# Designing a minibinder for serine/threonine-protein phosphatase 1

Target, serine/threonine-protein phosphatase 1: MLQTLRKLINRKETASGSVRAIVPEGQRAYAVGDIHGRRDLFEALMMAIEQDDAAAPPAETTVVLLGDLVDRGPDSAGVIALARDWQARRKVAILAGNHEEMFLNSLSDKETMRHFLRHGGRETILSYGLDRRKYENASLEETMELMRQAVPAEDIAFIESFEDMYAIGDYLFVHAGIEPGIPLEEQKPRSLRWIREPFLSHAAPHGHVVVHGHTIRDDPEDRGNRIGIDTGAYVSGRLTALVLEGDRRRYIEAVEENGQVSTRHSPANSAPHLVSA

Starting binder, 72 residues: MVDIDKLTGAELSALAAEYDQAQFEILRRAARAKGGSDEHALIALYNDEDSPNDSRAIFDEAIQELAERRRQ

Predicted structure:
Amino acid sequence: MLQTLRKLINRKETASGSVRAIVPEGQRAYAVGDIHGRRDLFEALMMAIEQDDAAAPPAETTVVLLGDLVDRGPDSAGVIALARDWQARRKVAILAGNHEEMFLNSLSDKETMRHFLRHGGRETILSYGLDRRKYENASLEETMELMRQAVPAEDIAFIESFEDMYAIGDYLFVHAGIEPGIPLEEQKPRSLRWIREPFLSHAAPHGHVVVHGHTIRDDPEDRGNRIGIDTGAYVSGRLTALVLEGDRRRYIEAVEENGQVSTRHSPANSAPHLVSA
Amino acid sequence: MVDIDKLTGAELSALAAEYDQAQFEILRRAARAKGGSDEHALIALYNDEDSPNDSRAIFDEAIQELAERRRQ
């Protein structure tokens, strides 16, 4: 009884202070932020992740794609193909973002198609080899039919297979975030794909450290209770992966500068906000 | 009154570009007031997809106004 009570007290003290999340022993995770049709960045980052994992001690490695593979960028179809091929070769968990939700719903819902086209869906449809002049002359309903014809059933089924959330140790991976104070099993899929506030400004622990994309920032944003890694691949040309092993956090970034793509690594635990002591 | 459902891809793309340009100019001025850059304005523009019903309604209203302006 006394040891059990002390364990509970220690957990309370940890929960009330800095959260020191861990990945289980023998495991490693790579989480990838919003890709948005940037196949060039995704391919470079994928290769850097494979090299990093191969150079490290053997582990059970999981890659988590945080969603928003499609829209805005020039090659959404290519990103989907690369993601499928990668998942066939290793453990890749793929989350549905709000852009995958819009993609799927646009196939049958006219109002969603209009919203989809506003937010970069044009580039996704065209990436499937649709004749540009056919698109430019098509009404909204004609565009829906053209999309249904151009997108292979295999790609639709693959995108439909994307998950709502994924957990590894003390980390929870979601596209956008969670509703604070709501149990995970009660989280609404739409919230997981669309939320910003009150999730982003929520300061208290969630029970997990939440790794998310969706809300674009200049640099990865580590707030203790959440880590945002959408660095605006389409906007800034930077696609970020978070690397998690034990209690350590580091980044790999694919960066485009002057039409050239390269990769960069950050040091482990290099954030200036090392206030855990 | 413009029937948005009848717009072609070219027409919708042109009106959406006008909307985005107008929003970007507003956000650019706001970013400059805080010492920010055009990249900060673009980030704010792309983060502005958050409220599907509100964003959808606001966008549709702007498209209607822009389309009517072009016919005048």

The site is rich in positive charge, with target Lys110, Arg114 and Arg118 in a helical region and Arg72 and Arg196 in loops. Target Ile216, Tyr234 and Val235 offer nonpolar surface to the second of the binder's three helices.

All structures and outcomes here are computed rather than measured. Each variant makes replacements in the working design, the best binder so far, and is compared with it. Only an improvement is carried forward.

## 1. Positions 47, 49 and 59

Is binding impaired by changing asparagine 47 to tyrosine, glutamate 49 to aspartate and phenylalanine 59 to isoleucine?

Result: Yes, predicted binding is severely impaired. In helix 2, binder Asn47 originally hydrogen-bonds to the backbone of target Ile216, and Glu49 forms salt bridges with target Arg72 and Arg196. In helix 3, Phe59 rests against target Arg118. The variant cannot be placed reliably, and any of the replacements could be responsible.

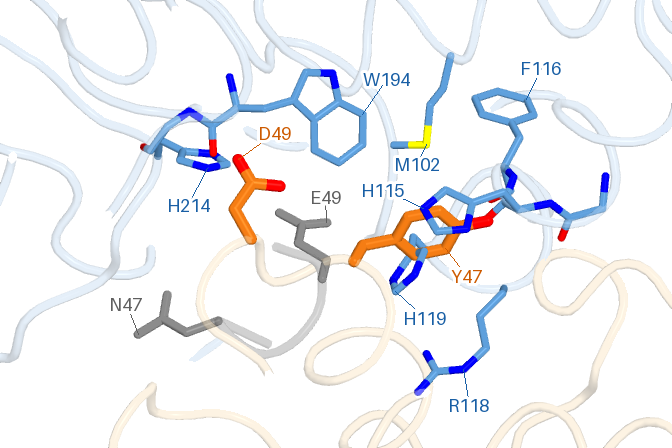
Glutamate 49 to aspartate and asparagine 47 to tyrosine, overlaid on the earlier pose, with old side chains gray, new ones orange and target residues, including Arg118 and His119, blue. Throughout, dashed lines are the polar contacts of just the one model drawn; some don't hold up in repeat predictions, and the text doesn't count them.

## 2. Position 16

Could changing alanine 16 to isoleucine give the binder a tighter hold on the target?

Result: No, a much looser hold is predicted. Binder Ala16, in helix 1, has no consistent target contact, and the variant's placement is uncertain, so the contacts do not explain the loss.

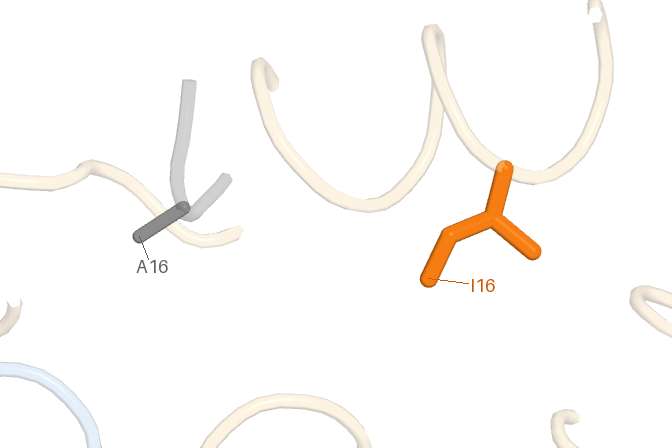
Alanine 16 to isoleucine, overlaid on the earlier pose, with no target residue near enough to draw.

## 3. Position 47

What happens to binding when asparagine 47 changes to aspartate?

Result: Binding is expected to deteriorate sharply. Binder Asn47 lies against target Thr215 and Ile216, hydrogen-bonding to the latter's backbone. No dependable pose emerges with aspartate. Since the size is similar, the likely problem is the added charge or the lost amide hydrogen-bond donor.

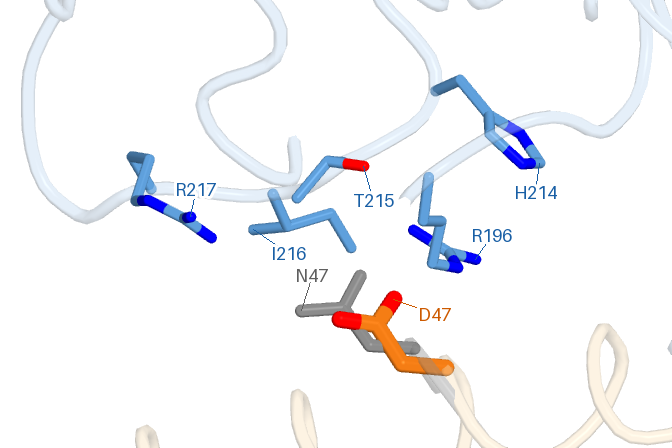
Asparagine 47 to aspartate, with target Arg196, Thr215 and Ile216.

## 4. Positions 47, 49 and 59

Is binding impaired by changing asparagine 47 to isoleucine, glutamate 49 to aspartate and phenylalanine 59 to aspartate?

Result: Yes, modelled binding is greatly impaired. The binder gives up the amide facing target Ile216, shortens the acid reaching target Arg72 and loses the ring against target Arg118. The new contacts are uncertain, and the effects cannot be separated.

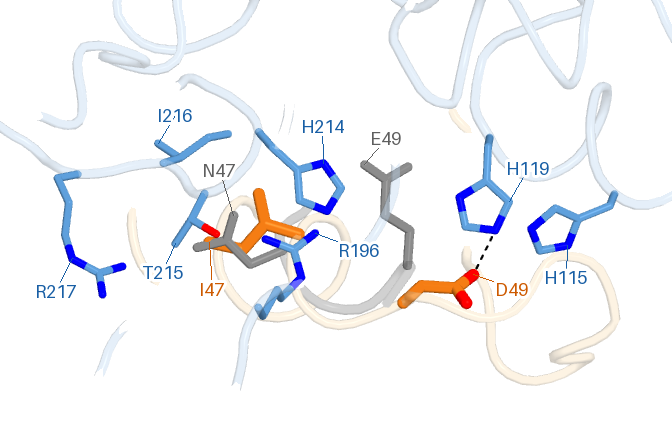
Glutamate 49 to aspartate and asparagine 47 to isoleucine, with target His119, Arg196 and Ile216.

## 5. Positions 4 and 60

Could changing isoleucine 4 to asparagine and aspartate 60 to arginine tighten the hold?

Result: No, the computed hold is far looser. Target Arg114 originally touches Ile4 in the binder's opening loop and pairs with Asp60 in helix 3. An arginine at 60 may repel it, and a polar residue at 4 may pack poorly, though there is no reliable pose to check.

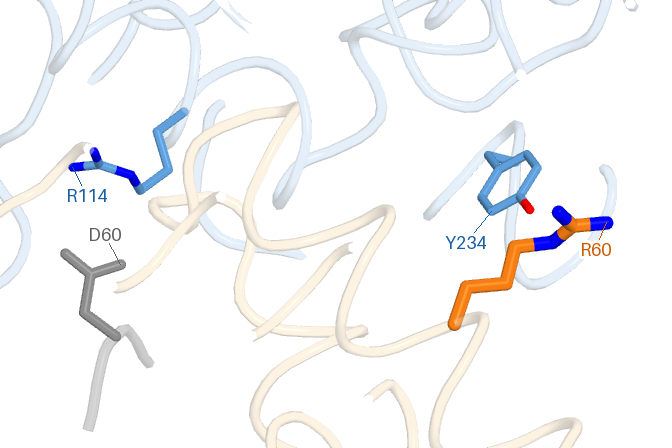
Aspartate 60 to arginine, overlaid on the earlier pose, with target Arg114 and Tyr234.

## 6. Position 49

What happens to binding when glutamate 49 changes to lysine?

Result: Predicted binding deteriorates greatly. Binder Glu49 pairs with target Arg72 and Arg196 and hydrogen-bonds to target Asn98 and His99. The variant finds no convincing position, plausibly because those arginines repel lysine.

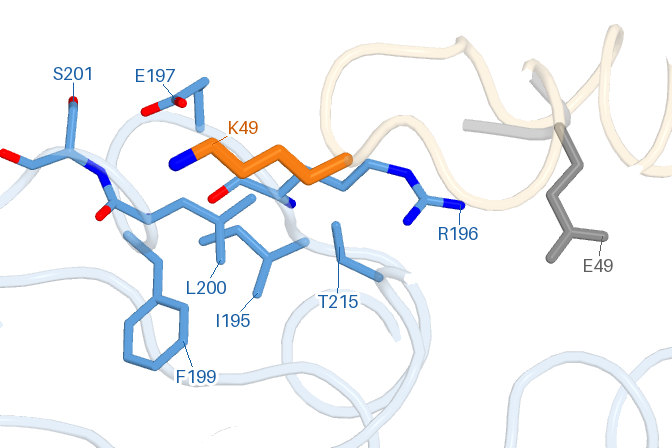
Glutamate 49 to lysine, overlaid on the earlier pose, with target Ile195, Arg196 and Glu197.

## 7. Positions 5 and 12

Is binding impaired by changing aspartate 5 to glutamine and leucine 12 to isoleucine?

Result: Yes, a large loss is predicted. Binder Asp5, in the opening loop, forms salt bridges with target Lys110 and Arg114, while Leu12 in helix 1 touches target Leu117. Neutral glutamine cannot keep those bridges, and isoleucine branches closer to the backbone. Either could matter, and the new interface is unresolved.

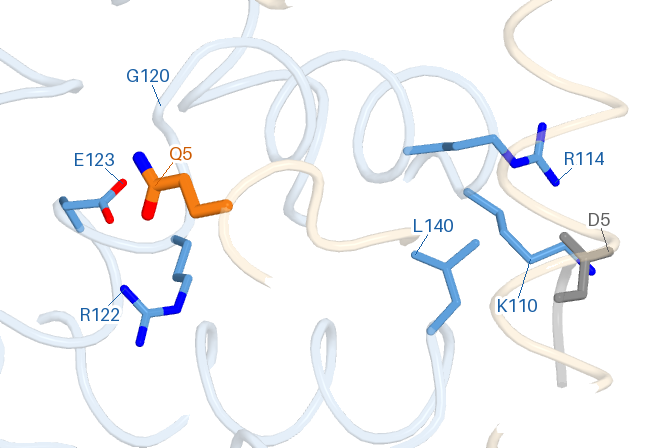
Aspartate 5 to glutamine, overlaid on the earlier pose, with target Lys110, Arg114 and Leu140.

## 8. Positions 9 and 52

Could changing glycine 9 to asparagine and proline 52 to aspartate give a tighter hold?

Result: Yes, a tighter hold is predicted, and this becomes the working design. In helix 1, binder Asn9 keeps glycine's backbone hydrogen bonds with target Glu136 and Ala138 and adds others, including to target Tyr135 and Thr143. Loop residue Asp52 forms a salt bridge with target Arg190, where proline had no regular contact. Either replacement may supply the gain.

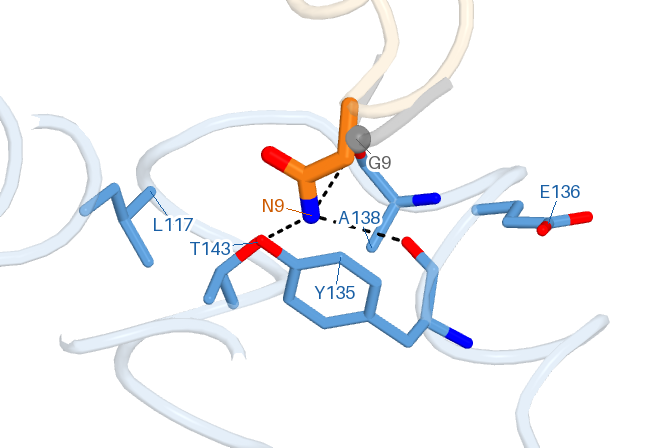
Glycine 9 to asparagine, with target Tyr135, Glu136, Ala138 and Thr143.

## 9. Positions 5 and 50

What happens to binding on changing aspartate 5 to leucine and aspartate 50 to glutamate?

Result: Computed binding deteriorates steeply. Leucine cannot reproduce binder Asp5's salt bridges to target Lys110 and Arg114. In helix 2, Asp50 hydrogen-bonds to target His99 near target Asp68, where a longer acid might fit poorly. Without a trustworthy pose, both explanations remain tentative.

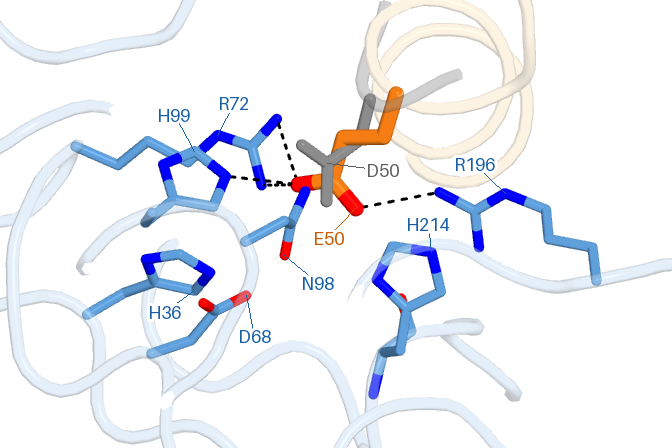
Aspartate 50 to glutamate, with target Asp68, Arg72 and His99.

## 10. Positions 9 and 59

Is binding impaired by changing asparagine 9 to aspartate and phenylalanine 59 to methionine?

Result: Yes, it is predicted to be badly impaired. Binder Asn9 hydrogen-bonds to the target backbone beside Glu136, a setting that may disfavor an acid. Methionine also lacks the flat ring that binder Phe59 lays against target Arg118. The variant's own contacts are unclear.

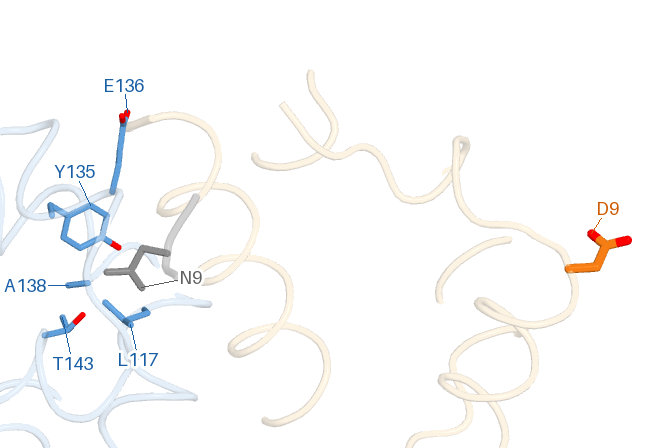
Asparagine 9 to aspartate, overlaid on the earlier pose, with target Tyr135, Glu136 and Thr143.

## 11. Position 58

Could changing isoleucine 58 to leucine tighten the hold?

Result: Yes, the modelled hold is tighter, and Leu58 joins the working design. Neither side chain steadily contacts the target from helix 3, so the effect is probably indirect, perhaps through leucine's greater preference for helices. Elsewhere, binder Glu49 regains target Asn98, His99 and Arg196 as partners while releasing Arg118.

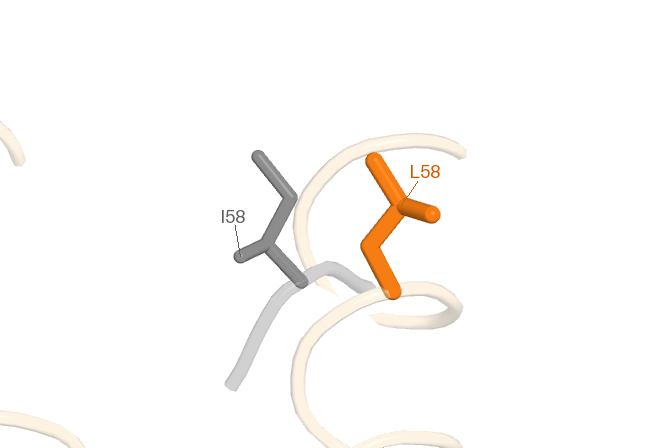
Isoleucine 58 to leucine, with no target residue near enough to draw.

## 12. Positions 10 and 60

What happens to binding on changing alanine 10 to glutamate and aspartate 60 to leucine?

Result: Binding is expected to deteriorate severely. Binder Ala10, in helix 1, sits against target Glu136, which could repel another glutamate. Leucine at 60 removes a salt bridge to target Arg114. Neither effect is isolated, and no clear pose results.

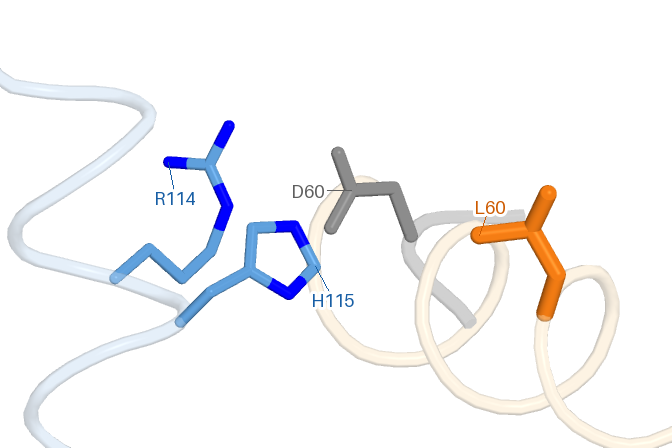
Aspartate 60 to leucine, overlaid on the earlier pose, with target Arg114 and His115.

## 13. Positions 9 and 56

Is binding impaired by changing asparagine 9 to glycine and arginine 56 to tryptophan?

Result: Not at all; predicted binding is enhanced, and both replacements are kept. In helix 3, binder Arg56 touches target His115 but lies near the like charge of target Arg190. Tryptophan removes that charge and spreads across target Met102, Glu111, Thr112 and His115. Binder Gly9 keeps only the backbone bonds, so Trp56 seems the likelier contributor, though it is not tested alone.

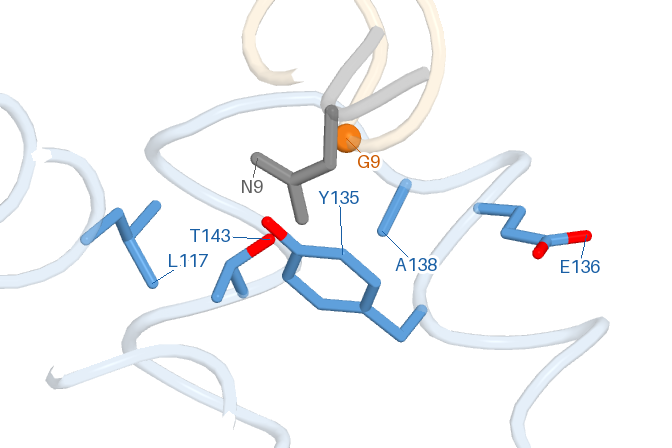
Asparagine 9 to glycine, with target Tyr135, Glu136 and Ala138.

## 14. Positions 6, 40 and 64

Could changing lysine 6 to glutamate, histidine 40 to glutamine and glutamine 64 to leucine give a tighter hold?

Result: No, the predicted hold stays similar, and the working design is unchanged. In helix 2, binder Gln40 preserves histidine's hydrogen bond to target Asp218. Before and after, loop position 6 only grazes target Ser139, and position 64 in helix 3 has no lasting contact.

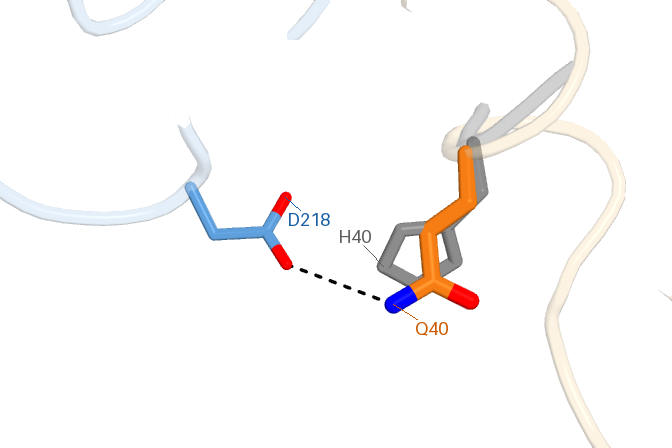
Histidine 40 to glutamine, with target Asp218.

## 15. Positions 16, 49 and 54

What happens to binding on changing alanine 16 to isoleucine, glutamate 49 to methionine and aspartate 54 to tyrosine?

Result: Binding is predicted to improve, and all three are kept. Each new side chain meets target Arg118. Binder Ile16 presses where alanine only brushed, and loop residue Tyr54 adds packing and a hydrogen bond where aspartate had no steady partner. Binder Met49 gives up a salt bridge to target Arg72 and lies against target Arg118 and His119. Ile16 alone fares badly in variant 2, so its effect appears to depend on the surrounding sequence.

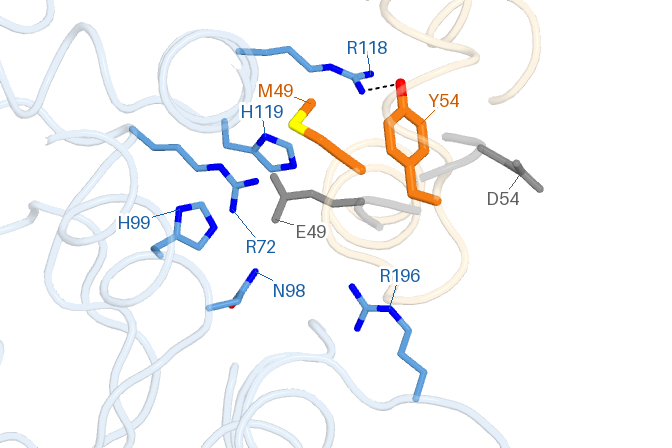
Glutamate 49 to methionine and aspartate 54 to tyrosine, with target Arg72, Arg118 and His119.

## What the target wants

Variant 15 is the best design overall, with far better predicted binding than the start. It differs by Ile16, Met49, Asp52, Tyr54, Trp56 and Leu58.

Final binder: MVDIDKLTGAELSALIAEYDQAQFEILRRAARAKGGSDEHALIALYNDMDSDNYSWALFDEAIQELAERRRQ

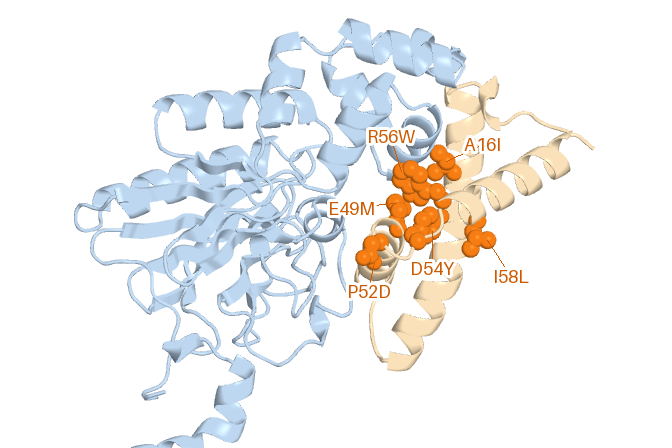
The final complex, target pale blue and binder pale orange, with side chains that differ from the start as orange spheres.

The predictions favor acids at binder positions 5 and 60, facing the target's Lys110 and Arg114 patch, and a small neutral amide at 47 for the backbone of target Ile216. The best design also keeps a short acid at 50 beside target Arg72 and His99, and Ile43 and Tyr46 on the target's nonpolar surface.

They also favor aromatic and nonpolar packing: binder Trp56 against target His115, and binder Ile16, Met49, Tyr54 and Phe59 around target Arg118, with Leu58 probably helping indirectly. Glycine or asparagine can serve at 9, and histidine or glutamine at 40.

The clearest things to avoid are aspartate at 47, lysine at 49 and isoleucine at 16 as a lone change to the start. Removing the acids at 5 or 60, replacing the ring at 59, or putting acids at 9 or 10 beside target Glu136 also looks unfavorable, although that evidence comes only from combined replacements.